# Reshaping a nanobody against a SKP1-like protein

The target, a eukaryotic SKP1-like protein: MSSFAAESKTEGIKLISHEGESFSVPIEVAKMSALVSTMLSGDEEEDQDKEIPLPNVKAPILAKVIEFCKHHVTDPMTPFEKPLKDADLTKLIQEFYATFIMSTDNDTLYHLTLAANYLDISPLLDLCSARIASFIKDKTVEQIRENLNIVCDFTPEEEAQVREENKWADDL

The starting nanobody: EVQLQASGGGLVQAGGSLRLSCAASRSIRNVLFNGWYRQAPGKQRELVASIGSNDLTVYPDSVKGRFAISRDNAENTVYLQMNSLKPEDTAVYYCNTFDLLRGDFWGQGTQVTVSS

Backbone model:
Amino acid sequence: MSSFAAESKTEGIKLISHEGESFSVPIEVAKMSALVSTMLSGDEEEDQDKEIPLPNVKAPILAKVIEFCKHHVTDPMTPFEKPLKDADLTKLIQEFYATFIMSTDNDTLYHLTLAANYLDISPLLDLCSARIASFIKDKTVEQIRENLNIVCDFTPEEEAQVREENKWADDL
Amino acid sequence: EVQLQASGGGLVQAGGSLRLSCAASRSIRNVLFNGWYRQAPGKQRELVASIGSNDLTVYPDSVKGRFAISRDNAENTVYLQMNSLKPEDTAVYYCNTFDLLRGDFWGQGTQVTVSS
């Protein structure tokens, strides 16, 4: 009885990537984004085929965002203490989240951080920020910049594309 | 452009305190982290405090428990509270903002001198 009702809610919101790729997610997963929640505000009884364009998030990144949010809905991430207690995140948070972010290459980490900020997904931004903080802890300036340059080392063309794709975020 | 202005340095006796300020010319919205760095003569510039967009802070062991970074977004200002100062803390202190889209912005240095 109740399981049928729960499963009927899994056909929810379509999130549309930069490329136009559609990702169908439950409304509770979509609402992990405060941006998306605002777009859905006052539409509690509206059409389940609502489409939310996210022109500034590429499909591979959106897929990873959705993966994080789906898990977080059922197993919320342990909050980080301030200051960061250990550079080894496996000692601080559940294995899923530590593995999720530590297995991410630096380019993907940068794009996830930007997406988490754009979508206003606080626990994802926390996870990305903690990963970046782990690179900073006990490092020289040169080591920090080397790590960050790798994450943010775009060609002039790629930098221009990133700025253009995120121009709207600067205007918020 | 974001412009950073560091202030609050000066001469202080060992064991004393100083509070550094770093004022930004406009609101900071795409910040990955703000930081304070220092450079003593003949040494490399080193991190002394970092604060992320989610207020997660990082300190090297040399200043942990003595220095505290904080941020006031309403004032576009980042602070470094420095307590229990030692002669080894003598350096030029620089503030930094790392923006996701534009990379590094550095303030001009402010001199901190700790006399024994």

The site was a mostly helical surface with a hydrophobic stretch at target I132, I136 and L148, bordered by a loop running through K82, P83 and L84. The nanobody laid its CDR1 residue F33 on the hydrophobic stretch and ran CDR2 along the loop, while CDR3 reached target Y110 and L114.

All structures and binding effects here were inferred by computation, not observed in experiments. Residues are numbered sequentially along each chain, not by an antibody scheme. Each step made one or more swaps in the parent sequence, meaning the best nanobody so far.

## Step 1: L56→P + F98→L

In CDR2, L56 nestled against target K82, L84 and A130, while F98 in CDR3 rested on target L148. The modelled interface deteriorated sharply, leaving no reliable placement for the nanobody. Proline may have distorted CDR2 and leucine may have filled less space than the ring, but this step could not separate the effects.

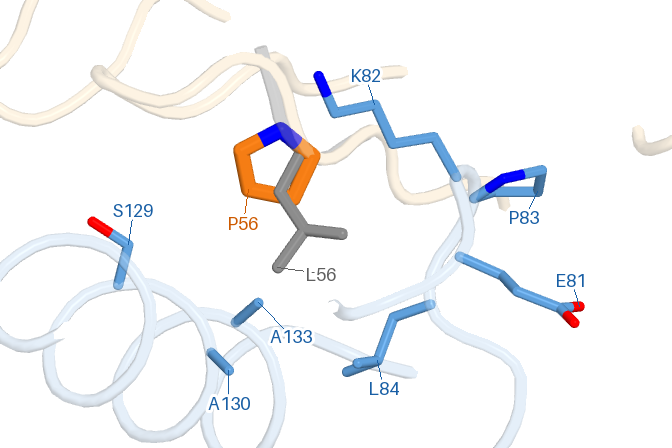
L56→P laid onto the parent's pose near target K82, L84 and A130, with the old side chain gray, the new one orange and target residues blue. The close-ups each come from a single predicted structure, whose polar contacts are dashed; the description keeps to bonds found in a majority of the models.

## Step 2: T57→G

The backbone of T57, in CDR2, was hydrogen-bonded to the backbone of target L84. With glycine, the modelled interface deteriorated and the pose became uncertain. Glycine can make the same bond, so its extra flexibility was perhaps the problem.

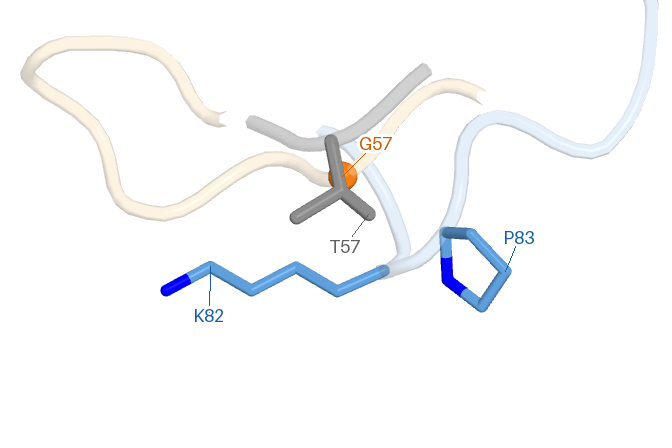
T57→G beside target K82 and P83.

## Step 3: L56→S + L100→E

L56 lay against the target's loop and A130. In CDR3, L100 touched target Y110 and L114, with a backbone hydrogen bond to Y110. A large deterioration of the modelled interface followed, and no dependable pose emerged. Both swaps brought polar groups to largely nonpolar neighbours, which probably offered little in exchange for lost water.

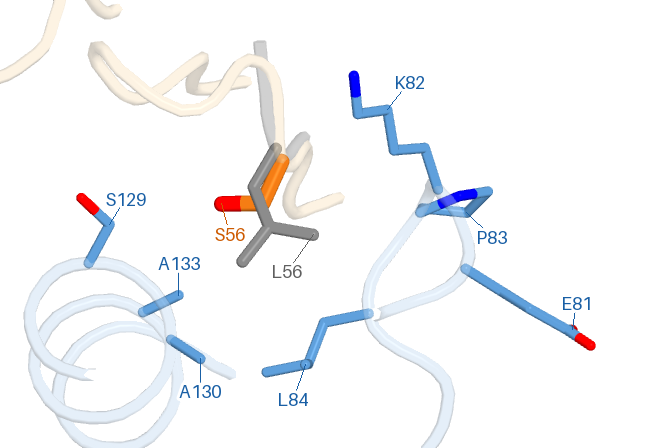
L56→S overlaid on the parent's pose, among target K82, L84 and A130.

## Step 4: D55→P

D55 in CDR2 leaned on target K82. The modelled interface deteriorated, and the nanobody's position was left in doubt. Proline may have strained the turn, or the negative charge near that lysine may have been missed.

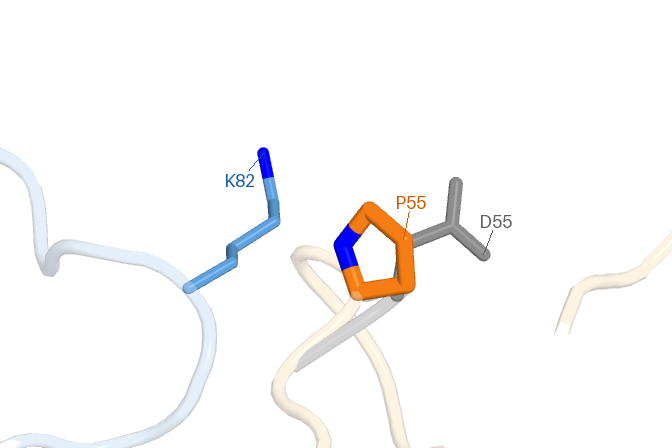
D55→P next to target K82.

## Step 5: R102→L

R102 in CDR3 had no consistent partner on the target. The modelled interface improved, and L102 entered the parent sequence.

The leucine only grazed target R163. Elsewhere, binder L47, F98 and L100 gained contacts with target K137, R145 and N117, respectively. L100 stopped packing against target Y110, and binder R29 lost its hydrogen bond to target L172. Removing a positive charge near R163 may have helped, though the contacts gave no clear explanation.

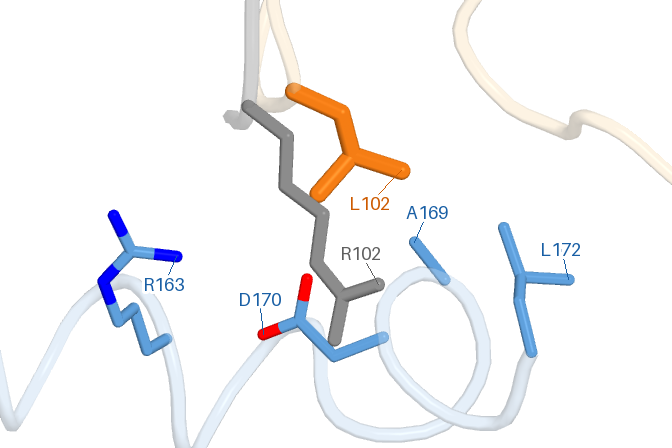
R102→L with target R163, A169, D170 and L172.

## Step 6: L56→G + L101→I

L56 sat between the target's loop and A130, and L101 in CDR3 touched target N166. This pair made the modelled interface deteriorate badly, with no trustworthy pose. Removing the side chain at 56 seems the likelier cause, although the milder swap at 101 was never tested alone.

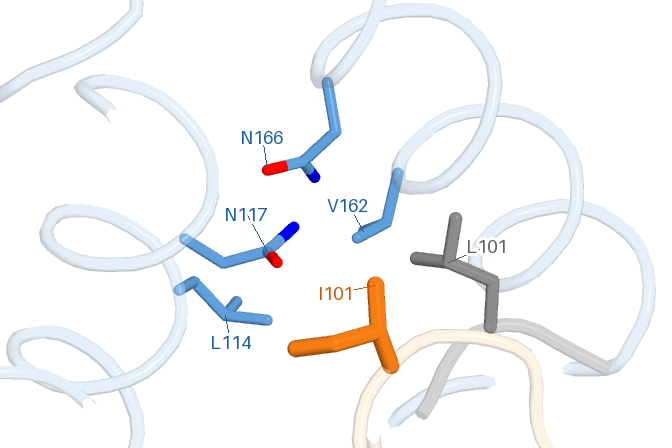
L101→I near target L114, N117, V162 and N166.

## Step 7: L100→A

By now, L100 in CDR3 lay against target T113, L114 and N117. The modelled interface improved greatly, and A100 was carried forward with L102.

Alanine kept only the contact with target L114, and the nanobody shifted. In CDR1, N30 reached target L114 and L32 gained target Y110 and T113, while the recent contacts with target K137 and R145 disappeared. The smaller side chain probably made room for CDR1 to settle onto this helix. A residue can touch the target and still obstruct a better overall fit.

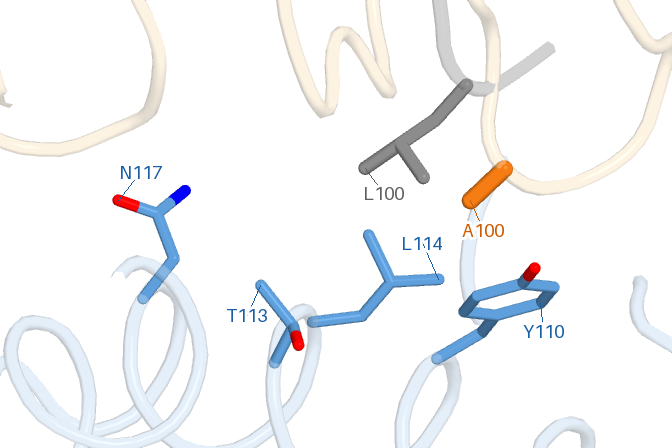
L100→A facing target Y110, T113, L114 and N117.

## Step 8: N54→M

N54 in CDR2 touched target L125 and D126, hydrogen-bonding to D126 and, through its backbone, to target K82. Methionine brought a steep deterioration in the modelled interface, and the pose could not be pinned down. Its side chain cannot donate a hydrogen bond, which likely left the acidic D126 without a partner.

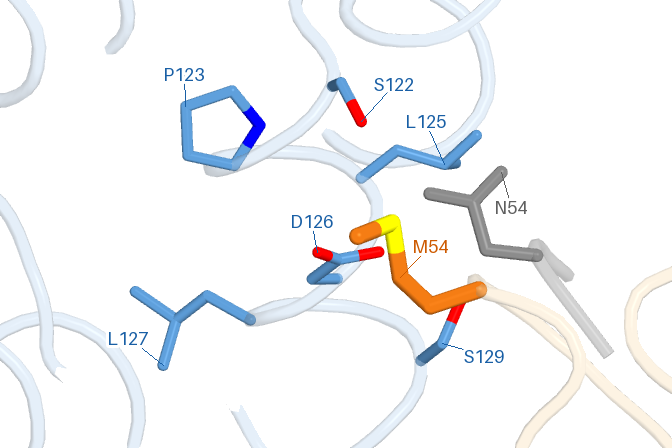
N54→M superimposed on the parent's pose, near target S122, L125 and D126.

## Step 9: N30→I + F33→L

Within CDR1, N30 touched target L114, and F33 spanned target I132, I136 and L148. The modelled interface deteriorated severely.

In a shifted pose, I30 found no lasting partner, and L33 retained the target isoleucines but missed L148. Binder L32 also came away from target Y110, T113 and I132. The aromatic ring may have anchored the whole loop, though either swap could have triggered the movement.

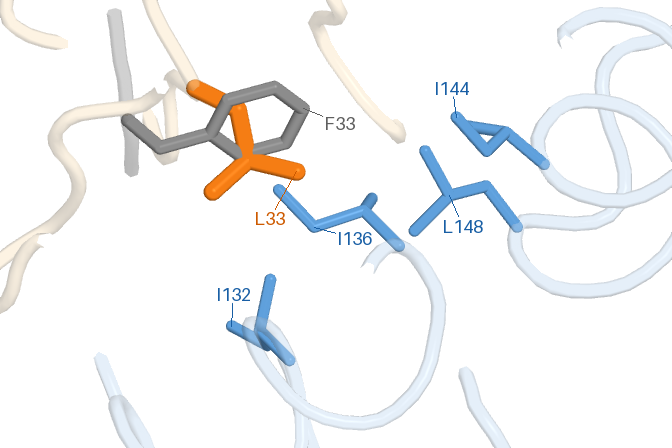
F33→L among target I132, I136, I144 and L148.

## Step 10: G103→L

G103 in CDR3 made no regular contact with the target. With leucine there, the modelled interface deteriorated greatly and no convincing pose remained. Direct contacts did not explain this; the loop may need glycine's small size or unusual backbone angles.

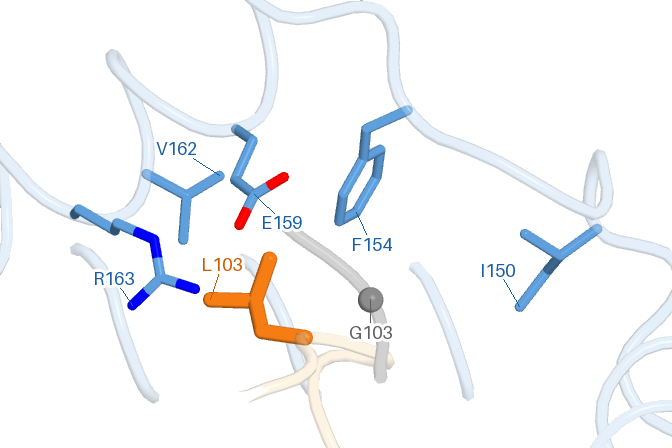
G103→L with target I150, F154, E159, V162 and R163.

## Step 11: N54→H + D104→A

N54 held its hydrogen bonds to target K82 and D126. D104 in CDR3 formed a salt bridge with target R145 and touched I150. Together the swaps improved the modelled interface, and both joined the parent sequence.

H54 preserved the hydrogen bonds, stayed against target L125 and reached S122. A104 had no persistent contact, while binder S50 gained one with target I136. Unlike methionine, histidine can donate a side-chain hydrogen bond, which plausibly suited D126. Neither swap was tested alone, so the gain belonged to the pair.

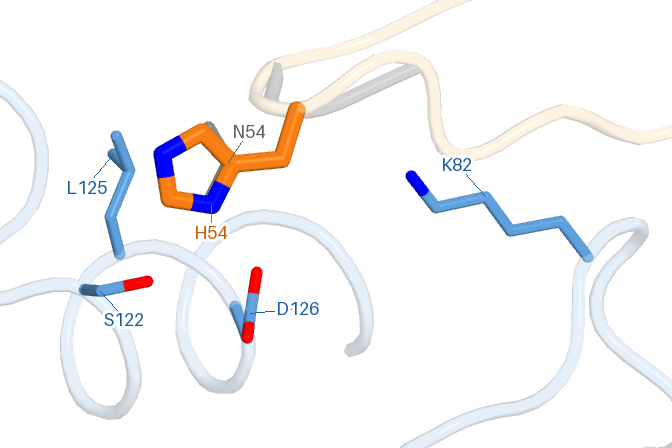
N54→H beside target K82, S122, L125 and D126.

## Step 12: F98→L

The ring of F98 in CDR3 now bridged target Y110 and L148. The modelled interface deteriorated sharply, and no pose stood out as reliable. Leucine is also hydrophobic, so the ring's reach and flat shape probably mattered. This swap may therefore have contributed to the result of step 1.

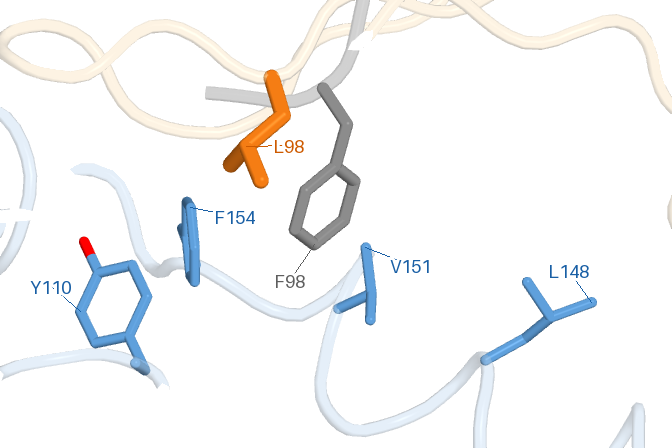
F98→L near target Y110, L148, V151 and F154.

## Step 13: L32→A + L56→D

L32 in CDR1 touched target Y110, T113 and I132. L56 in CDR2 was surrounded by target K82, L84, S129, A130 and A133. The result was a major deterioration of the modelled interface, without a credible pose. Alanine may have left a gap, and aspartate may have put a charge in a sheltered spot.

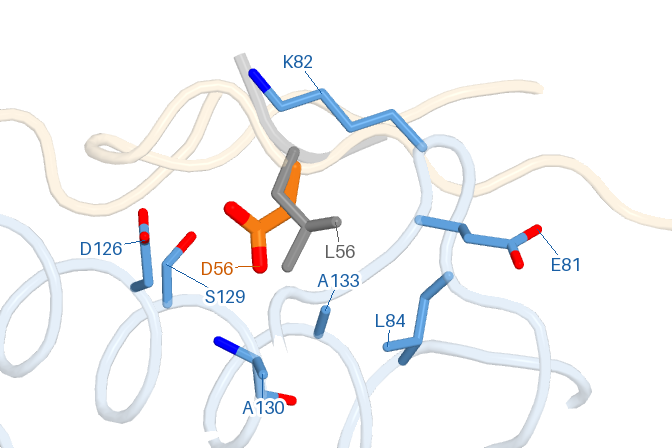
L56→D laid onto the parent's pose, among target K82, L84, S129, A130 and A133.

## Step 14: R29→K

R29 in CDR1 merely brushed target D170. The modelled interface was essentially unchanged, and the parent sequence kept its arginine. Lysine made no sustained contact, suggesting that this peripheral position cared little which positive side chain it carried.

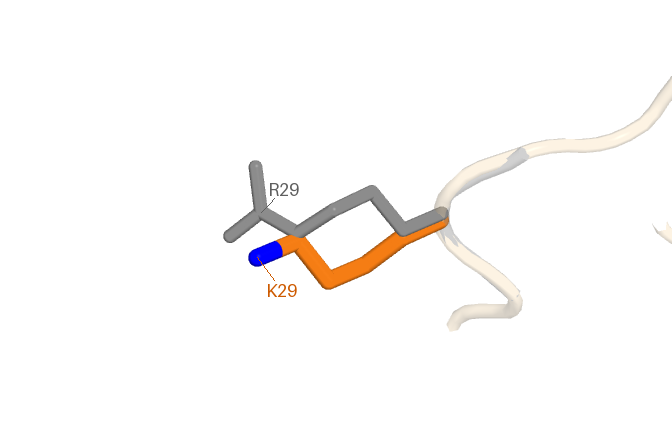
R29→K with the parent laid onto the new pose, and no target residue near enough to draw.

## Step 15: S50→V

S50 in CDR2 sat against target I136. Valine caused the modelled interface to deteriorate heavily, leaving the placement unresolved. Even beside a hydrophobic partner, its branched side chain may have been too bulky.

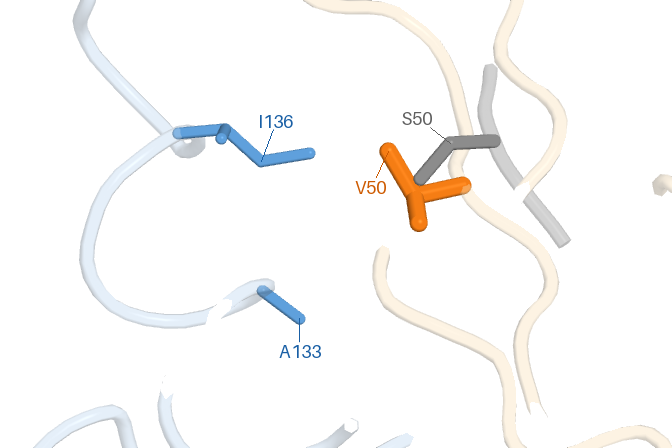
S50→V beside target A133 and I136.

## The resulting design: N54→H + L100→A + R102→L + D104→A

The best design came from step 11, and its modelled interface was greatly improved over the start, with a confidently predicted pose.

Its sequence: EVQLQASGGGLVQAGGSLRLSCAASRSIRNVLFNGWYRQAPGKQRELVASIGSHDLTVYPDSVKGRFAISRDNAENTVYLQMNSLKPEDTAVYYCNTFDALLGAFWGQGTQVTVSS

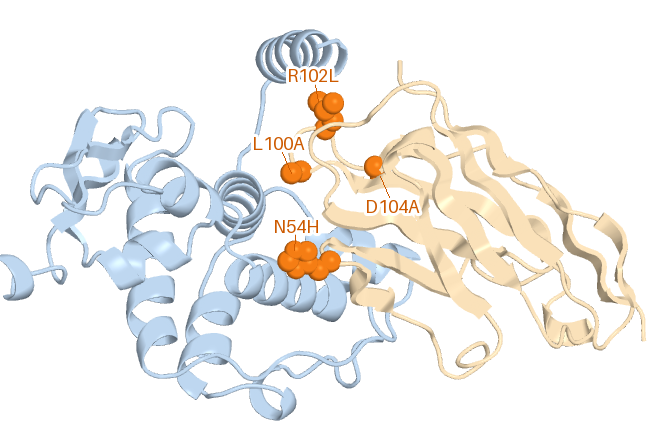
The whole final complex, with the target pale blue, the nanobody pale orange and side chains that differ from the start as orange spheres.

## What this target wants from a binder

The predictions favored a hydrophobic core of binder L32, F33 and F98 against target Y110, I132, I136 and L148, with aromatic rings at 33 and 98. They also favored leucine at 56, between the target's loop and helix. Only F98 was tested alone among these, but every variant that replaced L56 fared far worse.

Elsewhere in CDR2, the models preferred a hydrogen-bond donor at 54, histidine or asparagine, facing target D126, along with T57 pairing its backbone with target L84. Small residues suited binder positions 50, 100 and 103. Leucine was preferred to arginine at 102, and the salt bridge from D104 was dispensable, at least alongside H54.

The predictions argued against proline at 55, glycine at 57, methionine at 54, smaller or polar residues in the core, and added bulk at 50 or 103. Their largest gain came from trimming position 100, which appeared to let CDR1 fit the target more closely.